# Fitting a nanobody to a helix-turn-helix regulator

A small serine, set among bulkier side chains on a helix, marks the binding site on our target, a helix-turn-helix transcriptional regulator from Bacillales. All structures and binding effects here are computed rather than measured.

Target sequence: MKLNEWLLNYRKDSGLTQQEVADKAGMARTTYSSIEQGRRKPSVAKAMRIASLLGFKWTLFFDEKLRDSSHCFEDKKVKT

Starting nanobody: EVQLVESGGGLVQAGGSLRLSCVASGIITDDDVLAWYRQPPGNERDWVATIIRRRLRYADSVKGRFTVSRDNAKNTLYLQMNSLEPEDTATYYCWDVPRDIWGQGTLVTVSS

Numbering is sequential along each chain and follows no antibody scheme. That serine, target Ser52, initially meets binder Tyr37 in the framework, Thr50 in the CDR2 loop and Trp95 in CDR3. Each round is compared with the working design, the best so far.

## Round 1: p.Val97Tyr and p.Asp100Trp

If we introduce p.Val97Tyr and p.Asp100Trp, we see looser predicted binding. Both original CDR3 residues lie against target Arg49, with Asp100 forming a salt bridge. The variant cannot be placed reliably, so crowding by the larger rings is only an inference.

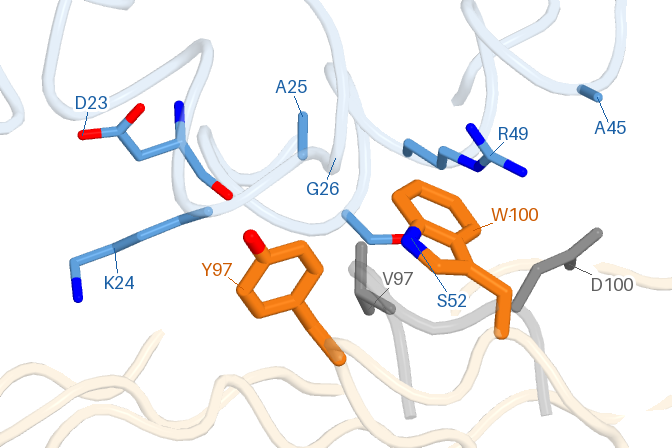
Mutations p.Val97Tyr and p.Asp100Trp are overlaid on the earlier pose, with old side chains gray, new ones orange and target residues, including Arg49, blue. In every panel, a dashed line is a polar contact in that particular model; only those that persist from model to model count as bonds in the text.

## Round 2: p.Arg57Tyr and p.Asp100Thr

Adding p.Arg57Tyr and p.Asp100Thr should leave binding about the same. In CDR2, Tyr57 keeps arginine's contact with target Gly55, while Thr100 loses the salt bridge and only grazes target Arg49. That charge pair may be dispensable. We keep the starting design.

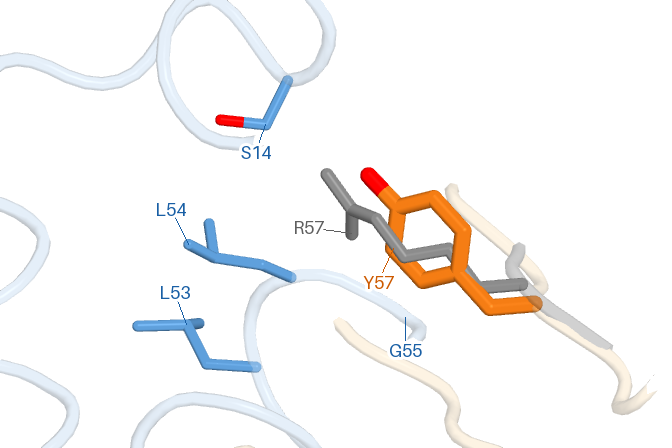
Mutation p.Arg57Tyr appears with target Ser14, Leu54 and Gly55.

## Round 3: p.Pro98Thr and p.Asp100Tyr

Together, p.Pro98Thr and p.Asp100Tyr improve predicted binding. Binder Pro98 hardly reaches target Lys24, whereas threonine, a hydrogen-bond donor, rests against it and bonds to its backbone. Tyr100 gives up the salt bridge but covers target Ala45 as well as Arg49. Either mutation may be responsible, and both enter the working design.

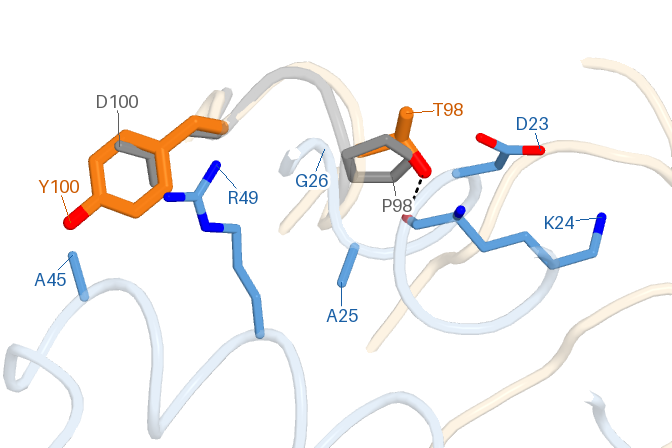
Mutations p.Pro98Thr and p.Asp100Tyr appear with target Lys24, Ala45 and Arg49.

## Round 4: p.Thr50Pro and p.Arg57Leu

As a result of p.Thr50Pro and p.Arg57Leu, much predicted affinity is lost. In the working design, Thr50 hydrogen-bonds to the backbone of target Ser52, and Arg57 to target Ser14. No dependable pose emerges, but neither replacement can donate a hydrogen bond, which may matter.

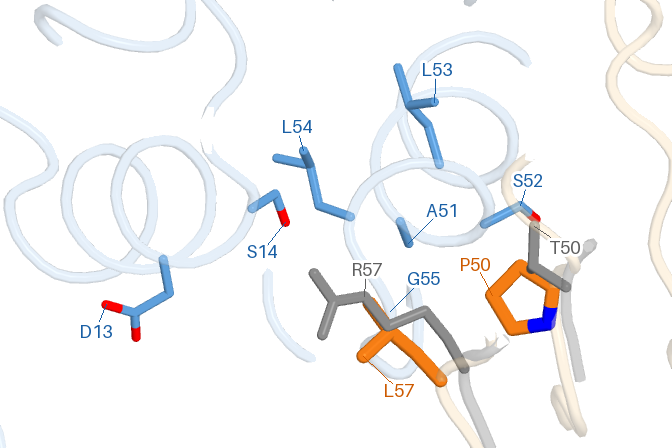
Mutations p.Thr50Pro and p.Arg57Leu are overlaid on the earlier pose beside target Ser14, Ser52 and Gly55.

## Round 5: p.Ile52Val and p.Tyr100Phe

If we introduce p.Ile52Val and p.Tyr100Phe, we expect roughly steady binding. Binder Ile52 touches target Lys24, while the shorter valine merely brushes target Leu53. Phe100 keeps target Arg49 but loses Ala45, so tyrosine's hydroxyl seems to add little. Neither mutation is kept.

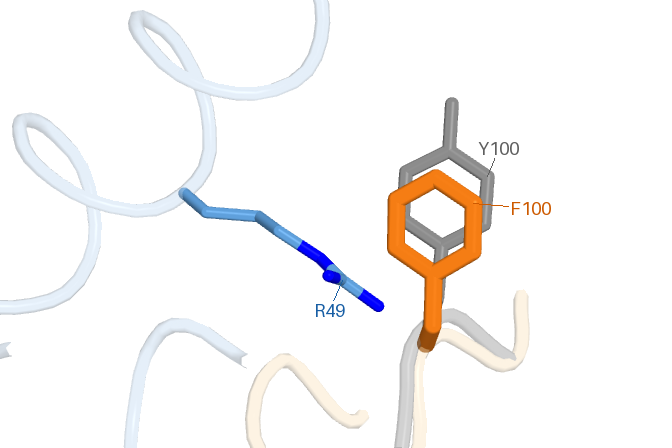
Mutation p.Tyr100Phe appears beside target Arg49, with the old binder overlaid on the new pose.

## Round 6: p.Thr29Ser and p.Val33Trp

Adding p.Thr29Ser and p.Val33Trp should make modelled binding much weaker. In CDR1, Thr29 has no lasting target contact, whereas Val33 nestles against target Lys24 and Leu53. Tryptophan may be too large there, though its placement is uncertain.

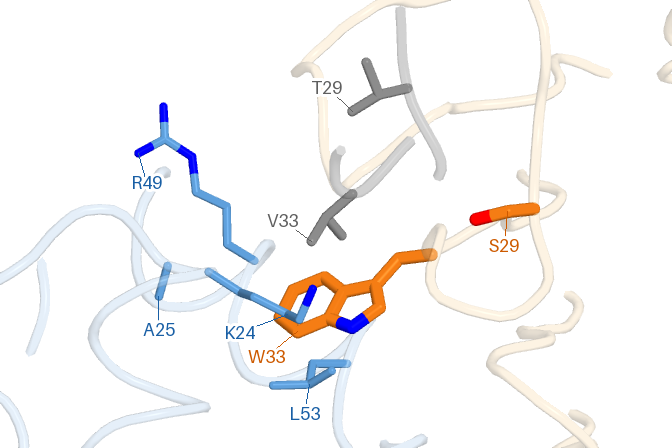
Mutations p.Thr29Ser and p.Val33Trp appear with target Lys24 and Leu53.

## Round 7: p.Arg55Ser and p.Val97Gln

The pair p.Arg55Ser and p.Val97Gln greatly weakens predicted binding. Binder Arg55 hydrogen-bonds to the backbone of target Ser14, and Val97 leans on target Arg49. Serine may lack the reach, and polar glutamine may pack poorly, but there is no trustworthy pose to check.

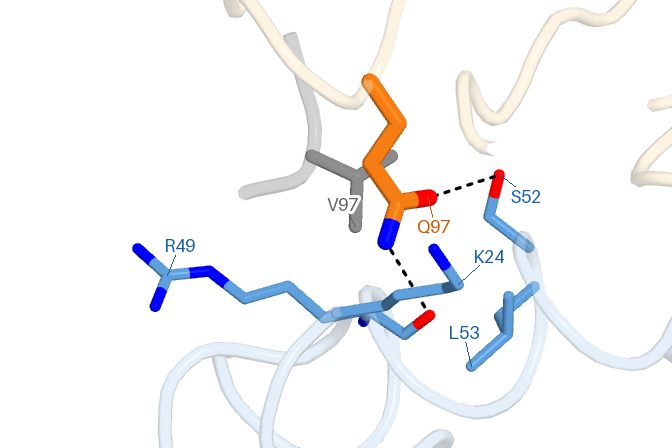
Mutation p.Val97Gln appears with target Arg49 and Ser52.

## Round 8: p.Thr50Tyr and p.Arg55Leu

As a result of p.Thr50Tyr and p.Arg55Leu, predicted affinity falls sharply. Both original residues bond to the target backbone, at Ser52 and Ser14 respectively. The new contacts are unresolved, but tyrosine may overfill threonine's space, and leucine's side chain cannot hydrogen-bond.

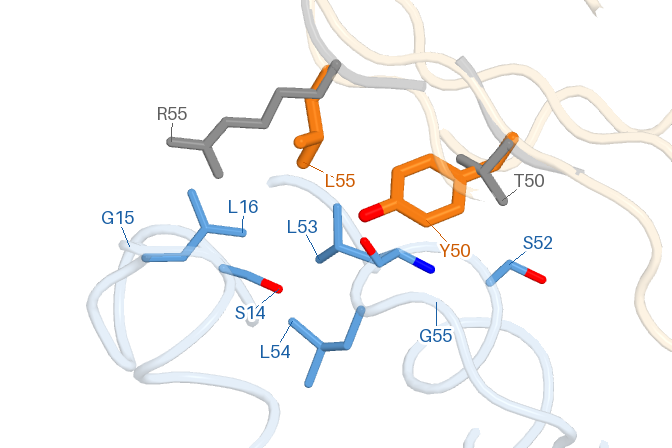
Mutations p.Thr50Tyr and p.Arg55Leu are overlaid on the earlier pose beside target Ser14 and Ser52.

## Round 9: p.Trp95Asp and p.Tyr100Phe

If we introduce p.Trp95Asp and p.Tyr100Phe, predicted binding loosens. Binder Trp95 spans target Met48, Arg49 and Ser52. Since Phe100 is tolerated in round 5, suspicion falls on aspartate, whose charge is costly to bury, although the variant has no settled pose.

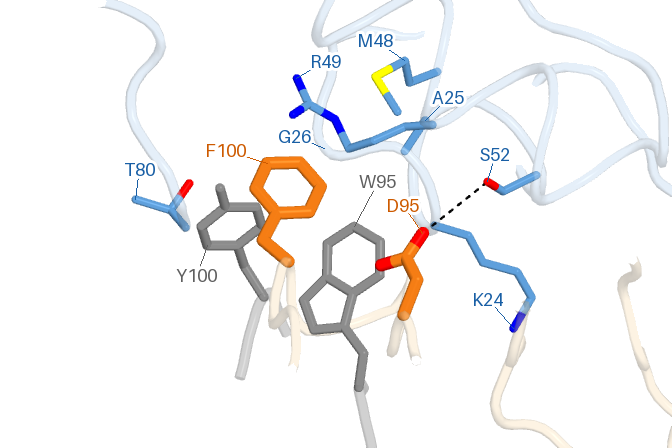
Mutations p.Trp95Asp and p.Tyr100Phe appear with target Met48, Arg49 and Ser52.

## Round 10: p.Val33Ile and p.Arg53Ile

Adding p.Val33Ile and p.Arg53Ile is expected to make binding weaker. Binder Arg53 sits near the like charge of target Lys24, so removing it might seem helpful. Perhaps the extra carbon at position 33 crowds target Lys24 and Leu53, but without a reliable pose the contacts cannot explain the loss.

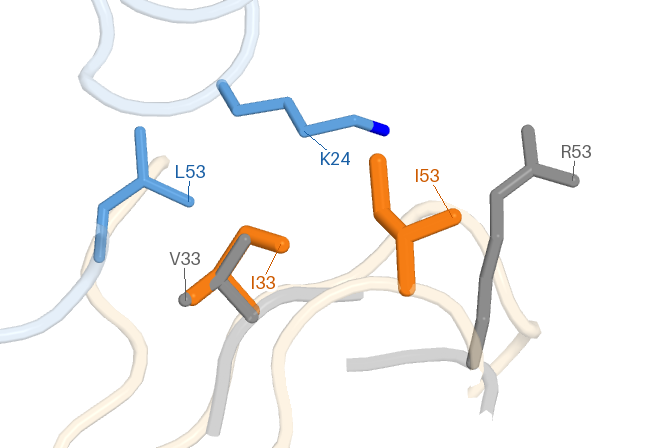
Mutations p.Val33Ile and p.Arg53Ile are overlaid on the earlier pose beside target Lys24 and Leu53.

## Round 11: p.Arg55Tyr and p.Tyr100Glu

Together, p.Arg55Tyr and p.Tyr100Glu weaken predicted binding. They remove the arginine bonded to target Ser14 and the ring covering target Ala45 and Arg49. Glutamate could pair with Arg49, but no credible pose supports that.

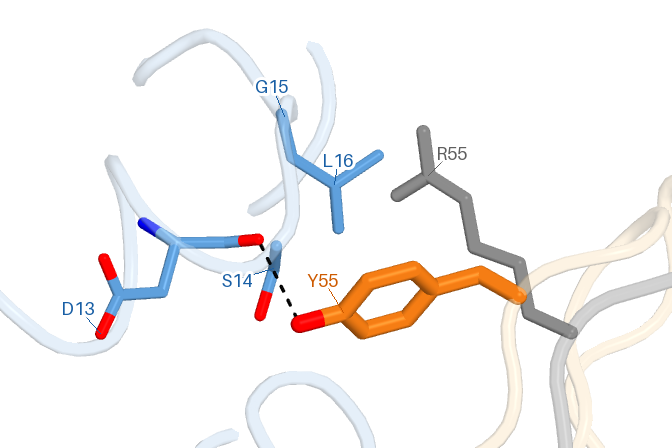
Mutation p.Arg55Tyr appears with target Ser14 and Leu16.

## Round 12: p.Val33Tyr and p.Tyr100Thr

As a result of p.Val33Tyr and p.Tyr100Thr, predicted affinity is lost. The geometry is uncertain, but position 33 again grows beside target Lys24 and Leu53, while threonine offers target Ala45 and Arg49 less surface than a ring does.

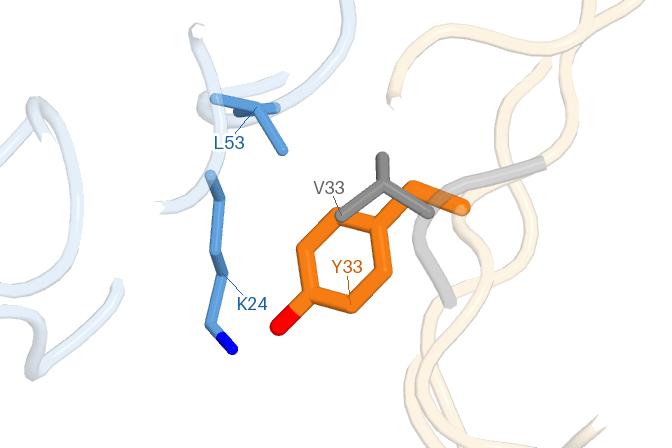
Mutation p.Val33Tyr appears with target Lys24 and Leu53.

## Round 13: p.Thr50Ala and p.Thr98Ala

If we introduce p.Thr50Ala and p.Thr98Ala, we expect far looser binding. These threonines hydrogen-bond to the target backbone at Ser52 and Lys24. The variant has no clear placement, but because alanine adds no bulk, lost hydroxyls or lost packing are the likely causes.

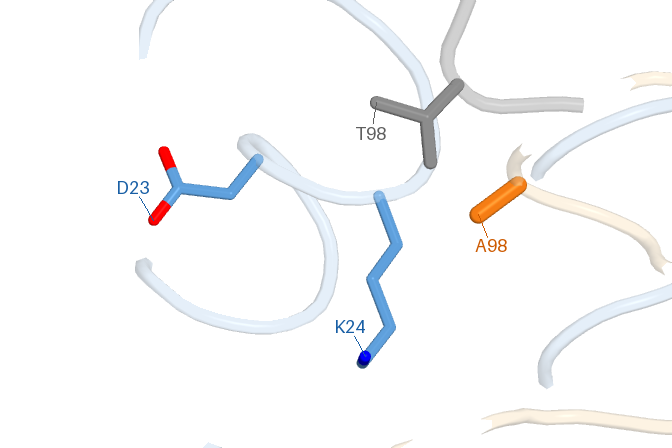
Mutation p.Thr98Ala appears with target Asp23 and Lys24.

## Round 14: p.Ile52Trp and p.Arg57Tyr

Adding p.Ile52Trp and p.Arg57Tyr should make modelled binding much tighter. Where binder Ile52 meets only target Lys24, tryptophan spreads across Leu16, Lys24 and Leu53 and hydrogen-bonds to the Leu53 backbone. Tyr57 keeps arginine's contacts with target Ser14 and Gly55 and adds Leu54.

Broad rings plausibly suit this leucine-rich patch. Round 2 includes Tyr57 without a gain, which hints at Trp52 but does not isolate it. Both mutations join the working design.

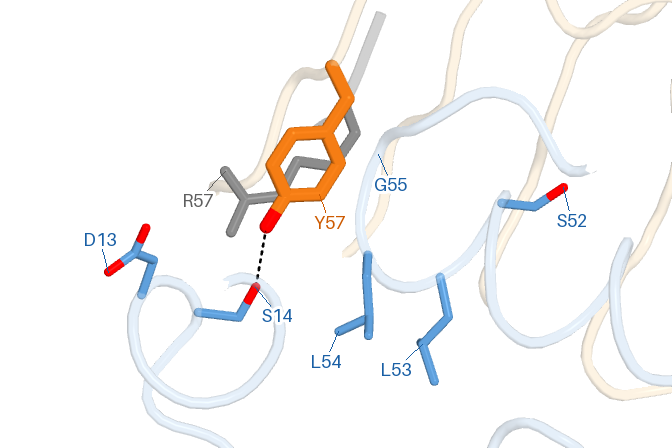
Mutation p.Arg57Tyr appears with target Ser14, Leu54 and Gly55.

## Round 15: p.Val33Gln and p.Val97Gln

The pair p.Val33Gln and p.Val97Gln greatly weakens predicted binding. Binder Val33 fits against target Lys24 and Leu53, and Val97 now against target Arg49 and Ser52. Lysine and arginine have nonpolar stems that may prefer valine to glutamine, though the new contacts cannot be assigned.

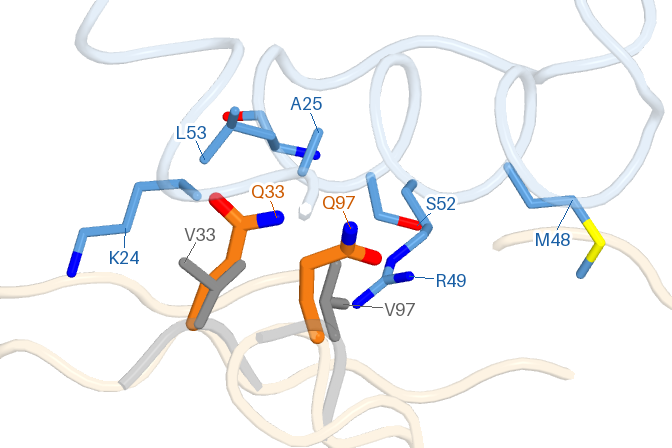
Mutations p.Val33Gln and p.Val97Gln are overlaid on the earlier pose beside target Lys24, Arg49 and Leu53.

## Round 16: p.Arg55Lys and p.Tyr57Phe

As a result of p.Arg55Lys and p.Tyr57Phe, predicted affinity drops steeply. Lys55 keeps the bond to the backbone of target Ser14 but leaves Leu16. Phe57 still covers target Leu54 and Gly55 but lacks the hydroxyl to bond with Ser14. The binder also shifts, and Trp52 loses its bond to target Leu53, so even conservative mutations can have effects elsewhere.

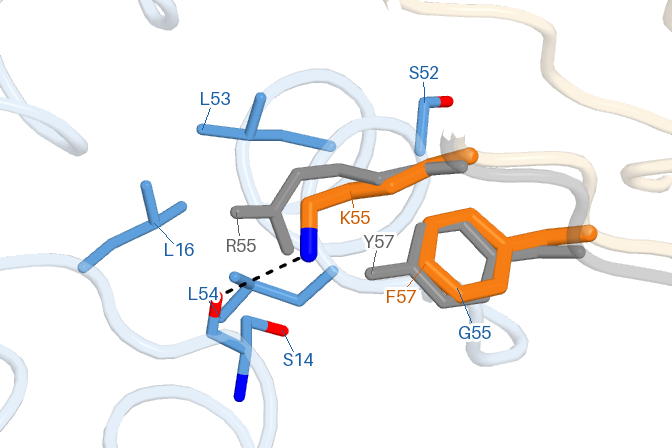
Mutations p.Arg55Lys and p.Tyr57Phe appear with target Ser14, Leu16 and Leu54.

## Round 17: p.Trp95Tyr and p.Tyr100Trp

If we introduce p.Trp95Tyr and p.Tyr100Trp, we see far looser predicted binding. Between them, the original rings cover target Ala45, Met48 and Arg49. Swapping them leaves no convincing pose, suggesting that shape matters beyond aromatic character.

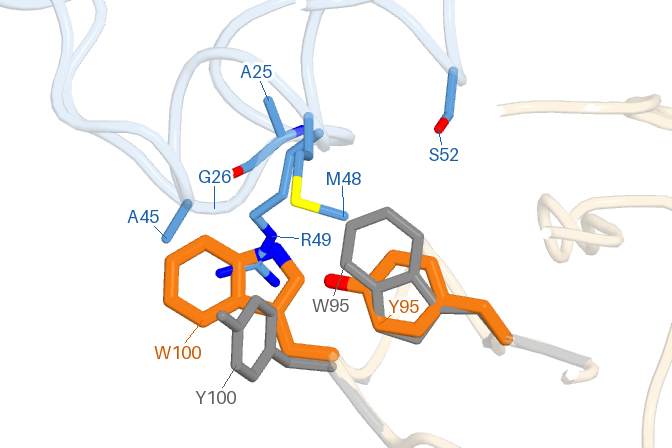
Mutations p.Trp95Tyr and p.Tyr100Trp are overlaid on the earlier pose beside target Ala45, Met48 and Arg49.

## Round 18: p.Leu56Ile and p.Trp95Met

Adding p.Leu56Ile and p.Trp95Met should make modelled binding much tighter. Binder position 56 makes no persistent target contact before or after. Trp95 presses on target Met48 and Arg49, whereas methionine only skims them and Ser52. Elsewhere, Tyr100 gains target Met48 and Trp52 loses its bond to target Leu53. Flexible methionine may let its neighbours settle, but the contacts do not explain so large a gain. Both mutations are kept.

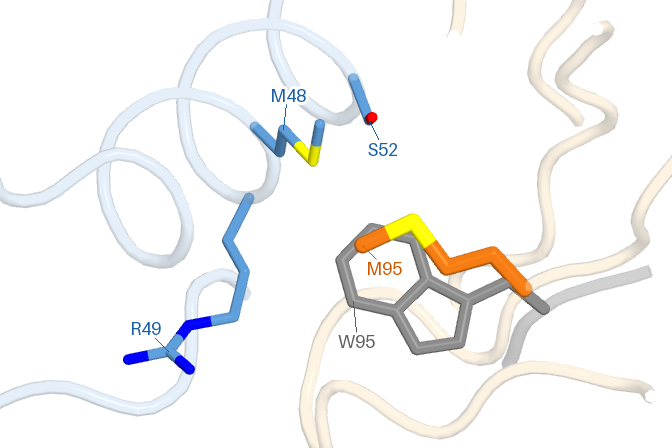
Mutation p.Trp95Met appears with target Met48, Arg49 and Ser52.

## What this target wants

The best design combines p.Ile52Trp, p.Leu56Ile, p.Arg57Tyr, p.Trp95Met, p.Pro98Thr and p.Asp100Tyr, and is predicted to bind far better than the start.

Final sequence: EVQLVESGGGLVQAGGSLRLSCVASGIITDDDVLAWYRQPPGNERDWVATIWRRRIYYADSVKGRFTVSRDNAKNTLYLQMNSLEPEDTATYYCMDVTRYIWGQGTLVTVSS

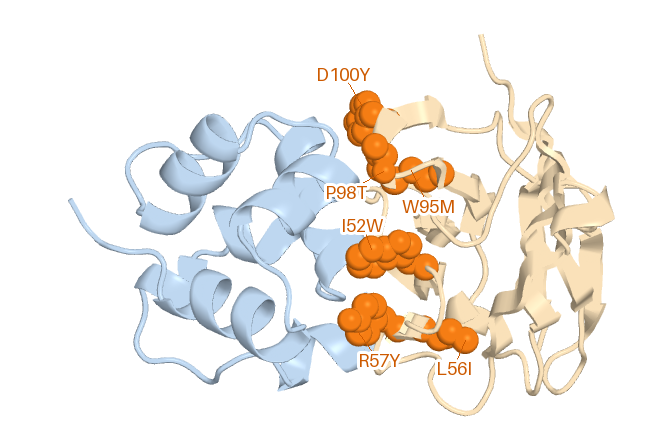
The final complex shows the target in pale blue, the binder in pale orange and the changed side chains as orange spheres.

The predictions favor aromatic rings at binder positions 52 and 57, over target Leu16, Leu53 and Leu54, and at 100, over target Ala45, Met48 and Arg49. They favor keeping compact valines at 33 and 97, along with Thr50, Arg55 and Thr98, which hydrogen-bond to the target backbone. Methionine fares best at 95, at least alongside Ile56. Framework residues, including Tyr37, Asp46 and Trp47, engage the target between Ser52 and Trp58 but remain untested.

Because every mutation comes paired, advice on single positions is inferred. The predictions argue against enlarging binder residues 33, 50 or 97, removing the donors that reach the target backbone, or placing aspartate at 95 or tryptophan at 100.